# Side-chain changes in a minibinder against a Nocardia recombinase domain protein

Our starting design was a 72-residue minibinder that laid two helices against a largely helical patch of its target, a Nocardia protein containing a resolvase/invertase-type recombinase catalytic domain.

The starting design: MSEREKREARRANERIFEFLLEELAAEVKKHPKSLVPKAVRLLLAFFRKFIPDATEEEEAELARSFRERLAA

The target: MAEIALGYIRLDQSGSDHAGEERAIRALAERRGYREPEVLVVDRDALMPTLLLVQTIRRVGASVVIAPTREHIWTARRGLTEEVTVIVVAPEQVWERGHRWAPFGSSESGVGS

In silico complex, binder last:
């Protein structure tokens, strides 16, 4: 049975290229054998994008979130990996559900873009 | 659902909020302060959905924690 993946794009992180990002998310999902994902696209003026993401994860029953780059999920990574496996497309990286993030002195900022 | 399963689900949901409060506060800070009451209302609605047996005291503590982060 294929796992359910949810695509996630924050427009404040992607600028004008979200159509290409959406296509890349779907291609990755297909390569990994996930069901065709719903893709949540969050407007730049959304009040709490991460809350909407977690609500959507639970609504669709997703076990995987696929985002274009780290910047889309980095500030939420700790809460997300309590719920799901996180995959970014470029460069391709995977953090499995339950991943232990560095706790102290860790300032892994989202400066990569 | 058994009492054990309820406790485990509740603990998992509490952990999510522990990790999210800083991120949610940072997100809300990008908006006018007049939207803070709406943000708190949305946070509490979400909290109650994920922890339906949350007490009044637990809700007040979450809201206070969130407001502290918004003030920092």
């Amino acid at each position: 049975m294929a796992e359910i993946a949810l695509g996630y794009i924050r427009l404040d992180q992607s600028g004008s290229d979200h159509a290409g990002e959406e296509r890349a998310i779907r291609a990755l999902a297909e390569r990994r054998g996930y069901r065709e994902p719903e893709v949540l696209v969050v407007d730049r003026d959304a009040l709490m994008p991460t809350l909407l993401l977690v609500q959507t994860i639970r609504r669709v029953g997703a076990s995987v979130v696929i985002a274009p780059t780290r910047e889309h999920i980095w500030t939420a990574r700790r809460g997300l990996t309590e719920e799901v496996t996180v995959i970014v497309v470029a460069p391709e990286q995977v953090w499995e559900r339950g991943h232990r993030w560095a706790p102290f002195g860790s300032s892994e900022s989202g400066v990569g873009s | 659902m058994s009492e054990r399963e309820k406790r485990e689900a509740r603990r998992a949901n509490e952990r999510i909020f522990e990790f999210l409060l800083e991120e949610l506060a940072a997100e809300v800070k990008k908006h006018p302060k007049s939207l803070v009451p709406k943000a708190v209302r949305l946070l509490l609605a979400f909290f109650r959905k994920f922890i339906p047996d949350a007490t009044e005291e637990e809700e007040a503590e979450l809201a206070r924690s969130f407001r502290e982060r918004l003030a920092a």

All the structures and effects on binding you will meet here were computed rather than measured.

Let's walk along the binder's first helix. N13 hydrogen-bonded to target R58, while I16, F19 and E23 followed the target helix running from T75 to E83. Binder L20, L24, E27 and V28 faced the target stretch from L47 to V54. After a loop, where binder H31 hydrogen-bonded to the backbone of target A46, the second helix placed L35, K38, A39 and L42 around target L47 and M48, and F46 and F50 against target V54.

We'll compare each variant with the incumbent, meaning the best design up to that point. Changes are always in the binder.

## 1. V28K

Carrying V28K, the modelled complex appeared far less stable than the starting one. The valine, late in the first helix, had rested against target L47 and M48. With lysine, the binder could not be placed with any confidence. A charged group was probably a poor partner for those greasy side chains.

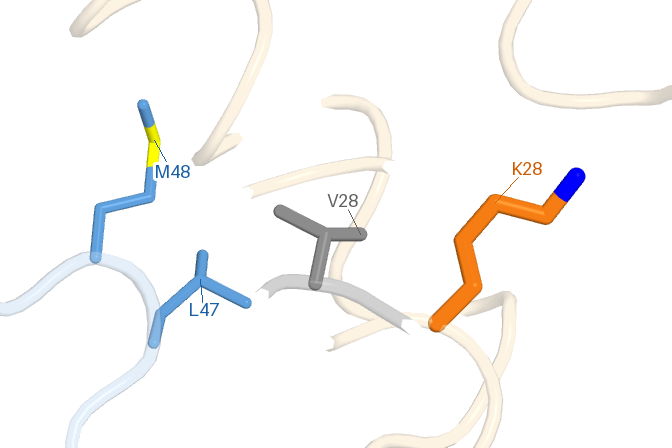
V28K beside target L47 and M48, with the old side chain in gray, the new one in orange and target residues in blue. The close-ups each come from a single predicted structure, whose polar contacts are dashed; only those that persist from model to model count as bonds in the text.

## 2. L20K

Predicted binding deteriorated sharply after L20K. This first-helix leucine had touched target V54, and the lysine variant had no reliable docking arrangement. The likely cost was that of drawing a charge out of water and onto a hydrophobic surface.

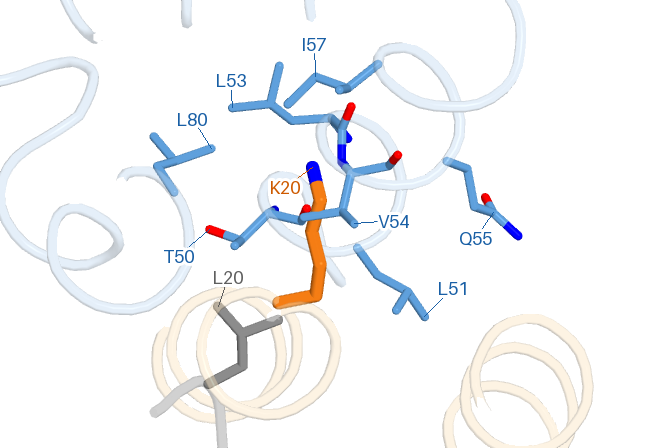
L20K laid onto the earlier design's pose, near target residues including L51, V54 and L80.

## 3. E27Q

With E27Q, the binder was predicted to underperform the incumbent by a wide margin. The glutamate had reached from the first helix across target M48, P49 and T50, hydrogen-bonding to both the backbone and side chain of T50. Glutamine has nearly the same shape, yet it left the binder's position uncertain. That suggests the charged carboxylate mattered, as it often does beside the exposed backbone NH groups at the start of a helix.

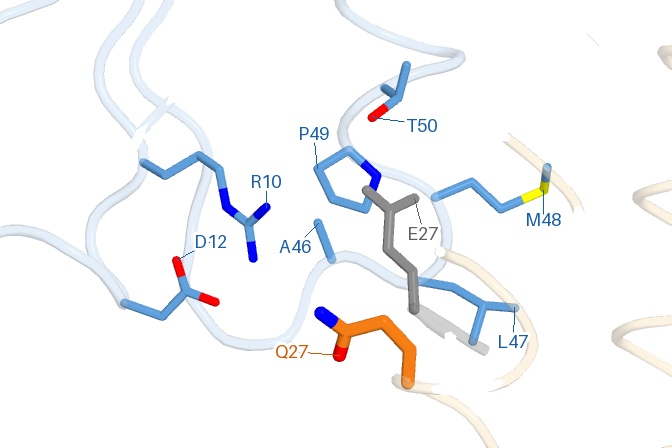
E27Q with nearby target residues, including R10, M48, P49 and T50.

## 4. V28Y

The computed complex carrying V28Y appeared less stable than the incumbent's. Valine had met both target L47 and M48, whereas tyrosine only grazed L47. Binder A39 also lost touch with these residues, and binder E27 with M48. Presumably the ring was too bulky to let its neighbours settle.

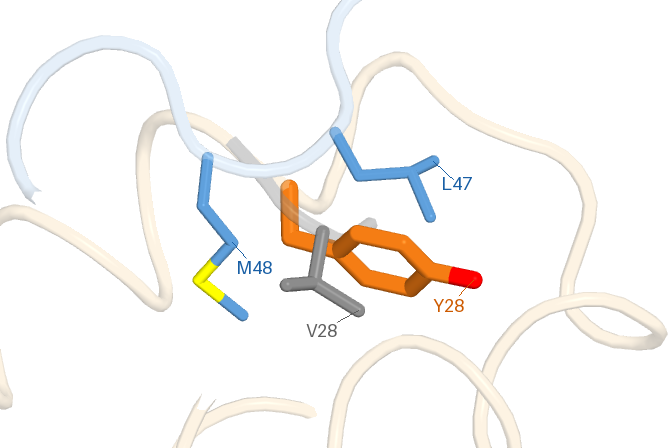
V28Y next to target L47 and M48.

## 5. E27Y

After E27Y, expected binding deteriorated greatly. No dependable placement emerged, so we can reason only from the old contacts. A rigid ring with a neutral hydroxyl probably could not reproduce glutamate's hydrogen bonding to target T50.

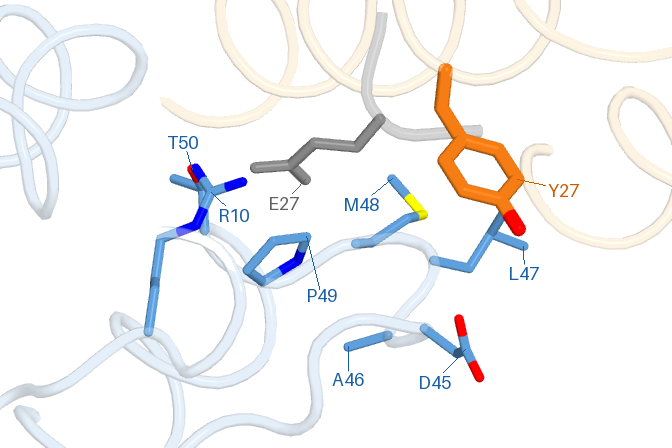
E27Y with target R10 and the stretch from D45 to T50.

## 6. F19I

With F19I, the binder outperformed the starting design in the prediction and became the incumbent. Phenylalanine, on the first helix, had lain against target R78, G79 and E82. Isoleucine kept R78 and E82, while binder E23 gained packing against target R78 and binder A39 lost it against target M48. The smaller hydrophobic side chain may have let the neighbouring glutamate fit more snugly.

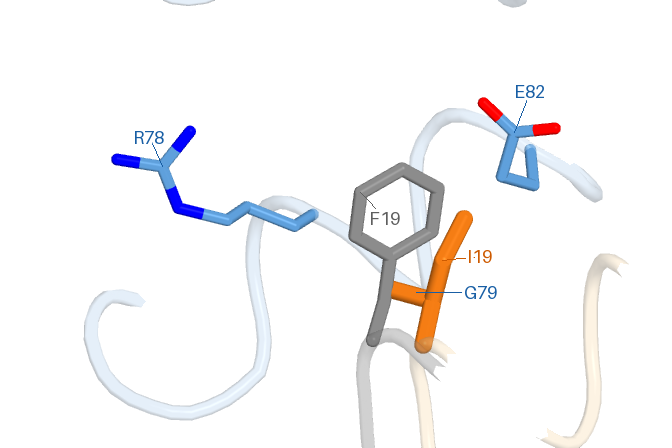
F19I alongside target R78, G79 and E82.

## 7. E23W

Carrying E23W on top of F19I, the modelled complex appeared much less stable. In the incumbent, this first-helix glutamate had nestled against target T75, A76 and R78 and hydrogen-bonded to the backbone of R78 and G79. Tryptophan cannot accept such bonds and needs far more room, and either fact could explain why no convincing arrangement was found.

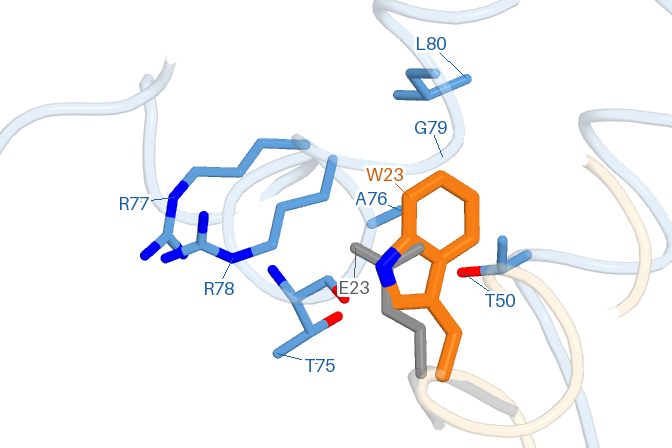
E23W superimposed on the earlier design's pose, with target T50 and T75 through L80.

## 8. I19V

Predicted binding remained comparable after I19V. Valine, shorter by a carbon, still touched target R78 but no longer reached E82. That contact therefore seemed dispensable here, although the incumbent kept its isoleucine.

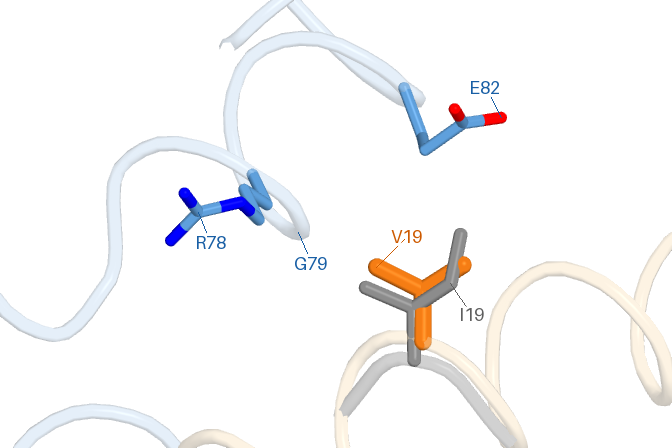
I19V facing target R78, G79 and E82.

## 9. E27F

The E27F binder was computed to fall far short of the incumbent. Phenylalanine has no side-chain group to replace the hydrogen bonds to target T50, and the binder's placement became unreliable. Extra hydrophobic surface near target M48 and P49 was apparently no substitute for the carboxylate.

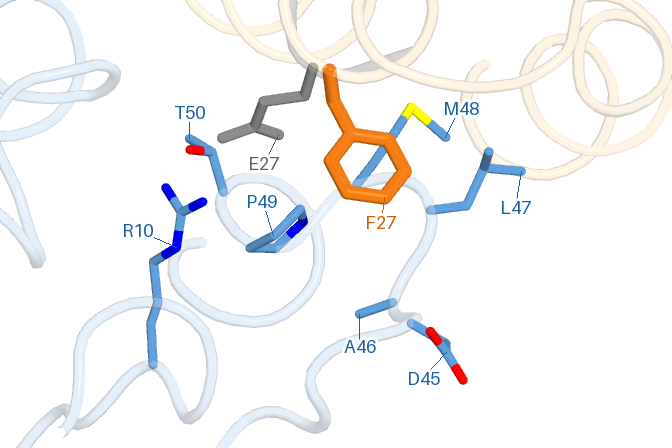
E27F laid onto the earlier design's pose, with target R10 and D45 through T50.

## 10. L42Q

Carrying L42Q, the predicted complex appeared about as stable as the incumbent's. Glutamine preserved this second-helix position's contact with target M48, though binder A39 slipped away from target L47. Perhaps its methylene groups supplied enough packing while its amide stayed near water. Leucine was retained.

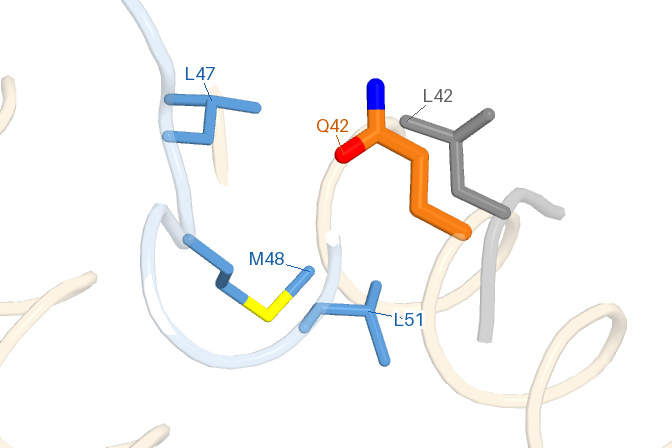
L42Q near target L47, M48 and L51.

## 11. A39T

Modelled binding deteriorated severely after A39T. Like alanine, threonine touched target L47 from the second helix, but the first helix's contacts shifted. Binder L20 lost target V54, binder L24 lost target T50, and binder E23 lost its hydrogen bond to the target's G79 backbone.

There were gains too: binder F17 met target L51, and binder E23 and E27 formed salt bridges with target R78 and R10, respectively. These evidently did not compensate. Threonine's branch, close to the backbone, may have disturbed how the helices sat.

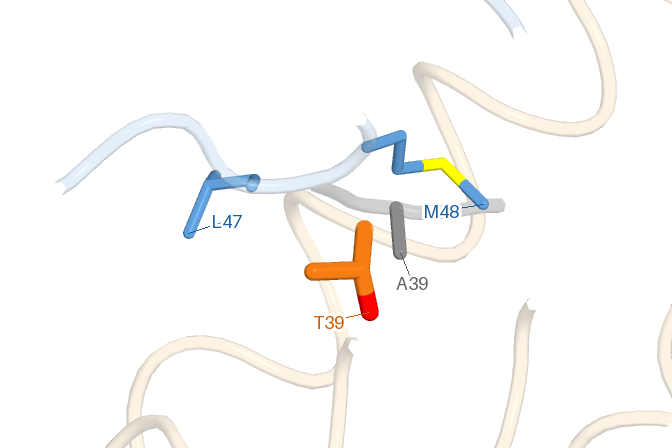
A39T beside target L47 and M48.

## 12. A39Y

With A39Y, the binder was predicted to underperform the incumbent heavily. Tyrosine still met target L47, now joined by binder L42. However, binder E27 lost its packing against target M48 and T50, and binder H31 lost its hydrogen bond to target A46. The large ring plausibly displaced the contacts around it.

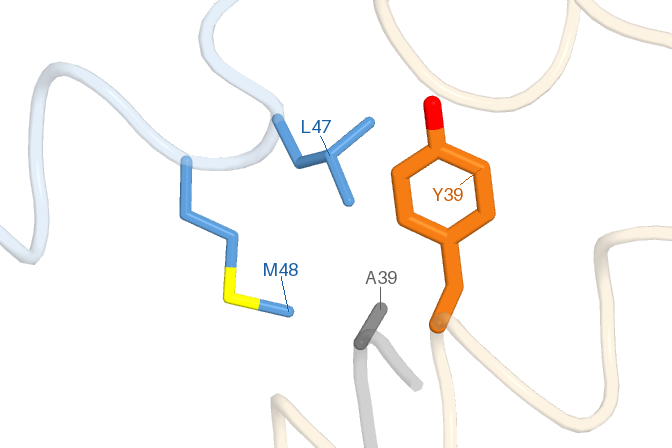
A39Y with target L47 and M48.

## 13. N13S

The modelled complex carrying N13S appeared less stable than the incumbent's. Asparagine had hydrogen-bonded from the first helix to target R58, which serine scarcely reached. Elsewhere, binder A39 regained target M48 and binder L20 lost a contact with target G79. The simplest reading is that serine, though polar, was too short to keep the bond.

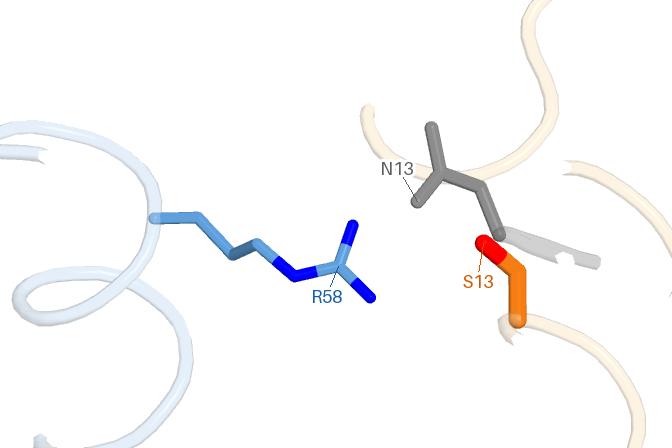
N13S opposite target R58.

## 14. A39R

After A39R, computed binding deteriorated steeply. Arginine lay against target L47 and hydrogen-bonded to its backbone. Binder L42 and L43 gained contacts with target L47 and M48, respectively, and binder E27 formed a salt bridge with target R10. But E27 lost its packing against target M48 and its bond to the T50 backbone, while binder E23 lost its bond to target G79.

Threonine, tyrosine and arginine differ chemically, but all are larger than alanine, which points to limited room at this position.

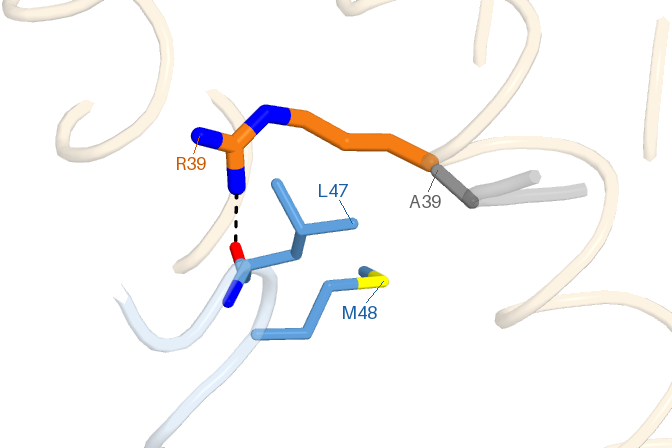
A39R next to target L47 and M48.

## 15. I16L

With I16L, the binder was predicted to outperform the incumbent, and the change was carried forward with F19I. Isoleucine, on the first helix, had touched target E82 and E83, whereas leucine touched G79 and E83. Binder A39 recovered target M48, while binder L20 lost target V54 and G79. Since leucine and isoleucine are isomers, shape is the likely explanation: branching farther from the backbone may have suited both this surface and the binder's own helix.

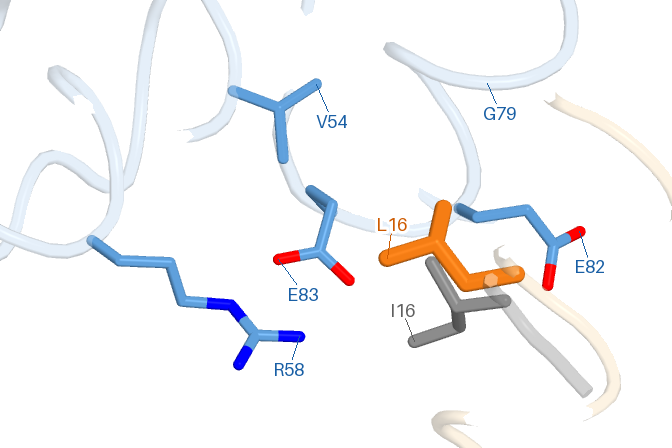
I16L among target V54, R58, G79, E82 and E83.

## 16. E22P

Carrying E22P, the computed complex appeared as stable as that of the I16L+F19I incumbent. Proline kept glutamate's contact with target F104, and binder L20 regained target V54. You might have expected a penalty, because proline usually strains a helix, and the contacts do not explain why none appeared. The change was not kept.

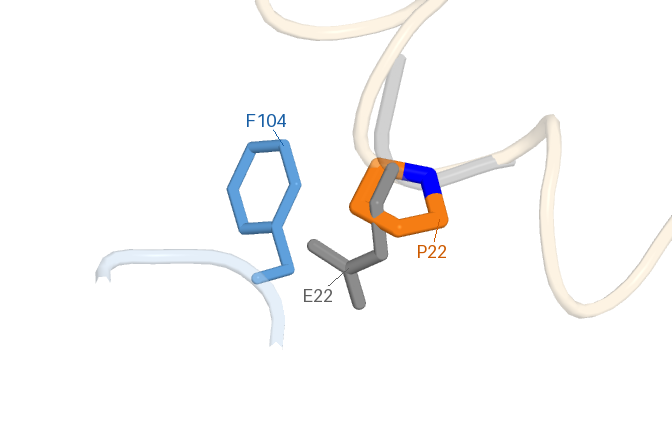
E22P beside target F104.

## 17. E23I

Expected binding deteriorated drastically after E23I, and the variant had no trustworthy position on the target. Isoleucine could not replace glutamate's hydrogen bonds to the backbone of target R78 and G79. It is much smaller than the tryptophan tried earlier, so the loss of those bonds looks a better shared explanation than bulk alone.

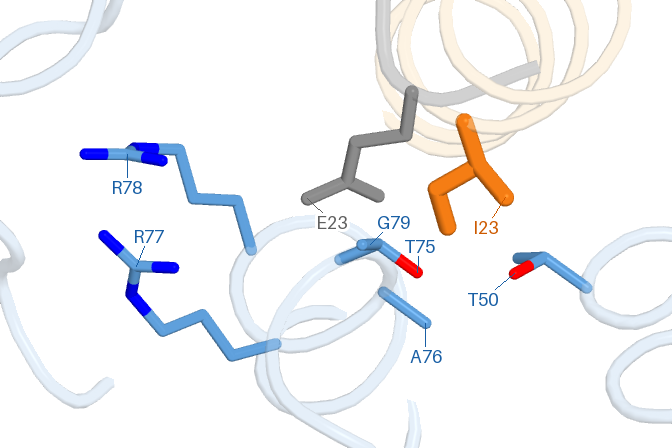
E23I overlaid on the earlier design's pose, with target T50 and T75 through G79.

## 18. F50A

The F50A binder outperformed the incumbent in predicted binding and replaced it. The second-helix phenylalanine had leaned on target V54 and R58, while alanine only brushed R58. Binder F46, a turn away, now reached that arginine and still covered target V54. Removing one ring may have relieved crowding and let the other serve this patch.

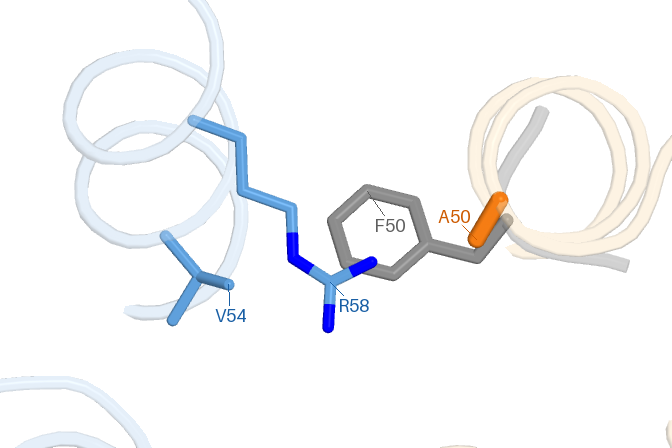
F50A with target V54 and R58.

## The resulting design and what the target wants

The best design overall was I16L+F19I+F50A. Its predicted binding was far better than the starting design's, and its interface was modelled with confidence.

Its sequence: MSEREKREARRANERLFEILLEELAAEVKKHPKSLVPKAVRLLLAFFRKAIPDATEEEEAELARSFRERLAA

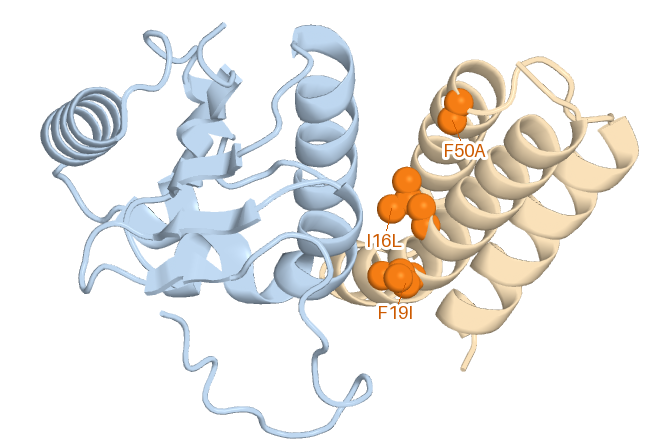
The whole final complex, with the target in pale blue, the binder in pale orange and the side chains of I16L+F19I+F50A as orange spheres.

So what should you offer this target? The predictions favor glutamates at binder positions 23 and 27, the first accepting hydrogen bonds from the backbone of target R78 and G79, the second from target T50. Every replacement tried at either position fared far worse, even glutamine at 27. At binder position 13, they favor a polar side chain long enough to reach target R58, as asparagine was.

Around those anchors, they favor hydrophobic side chains of modest size on the binder: leucine at 16, isoleucine or valine at 19, and valine at 28 with alanine at 39 against target L47 and M48. Near target V54 and R58, alanine was preferred at binder position 50, with binder F46 supplying the ring. Binder positions 22 and 42 each tolerated the one change tried.

Finally, the predictions argue against lysine at binder positions 20 and 28, a bulky ring at 28, and larger side chains at 39. Be wary of extra contacts, even salt bridges, when they come at the expense of the glutamates' hydrogen bonds to the target backbone.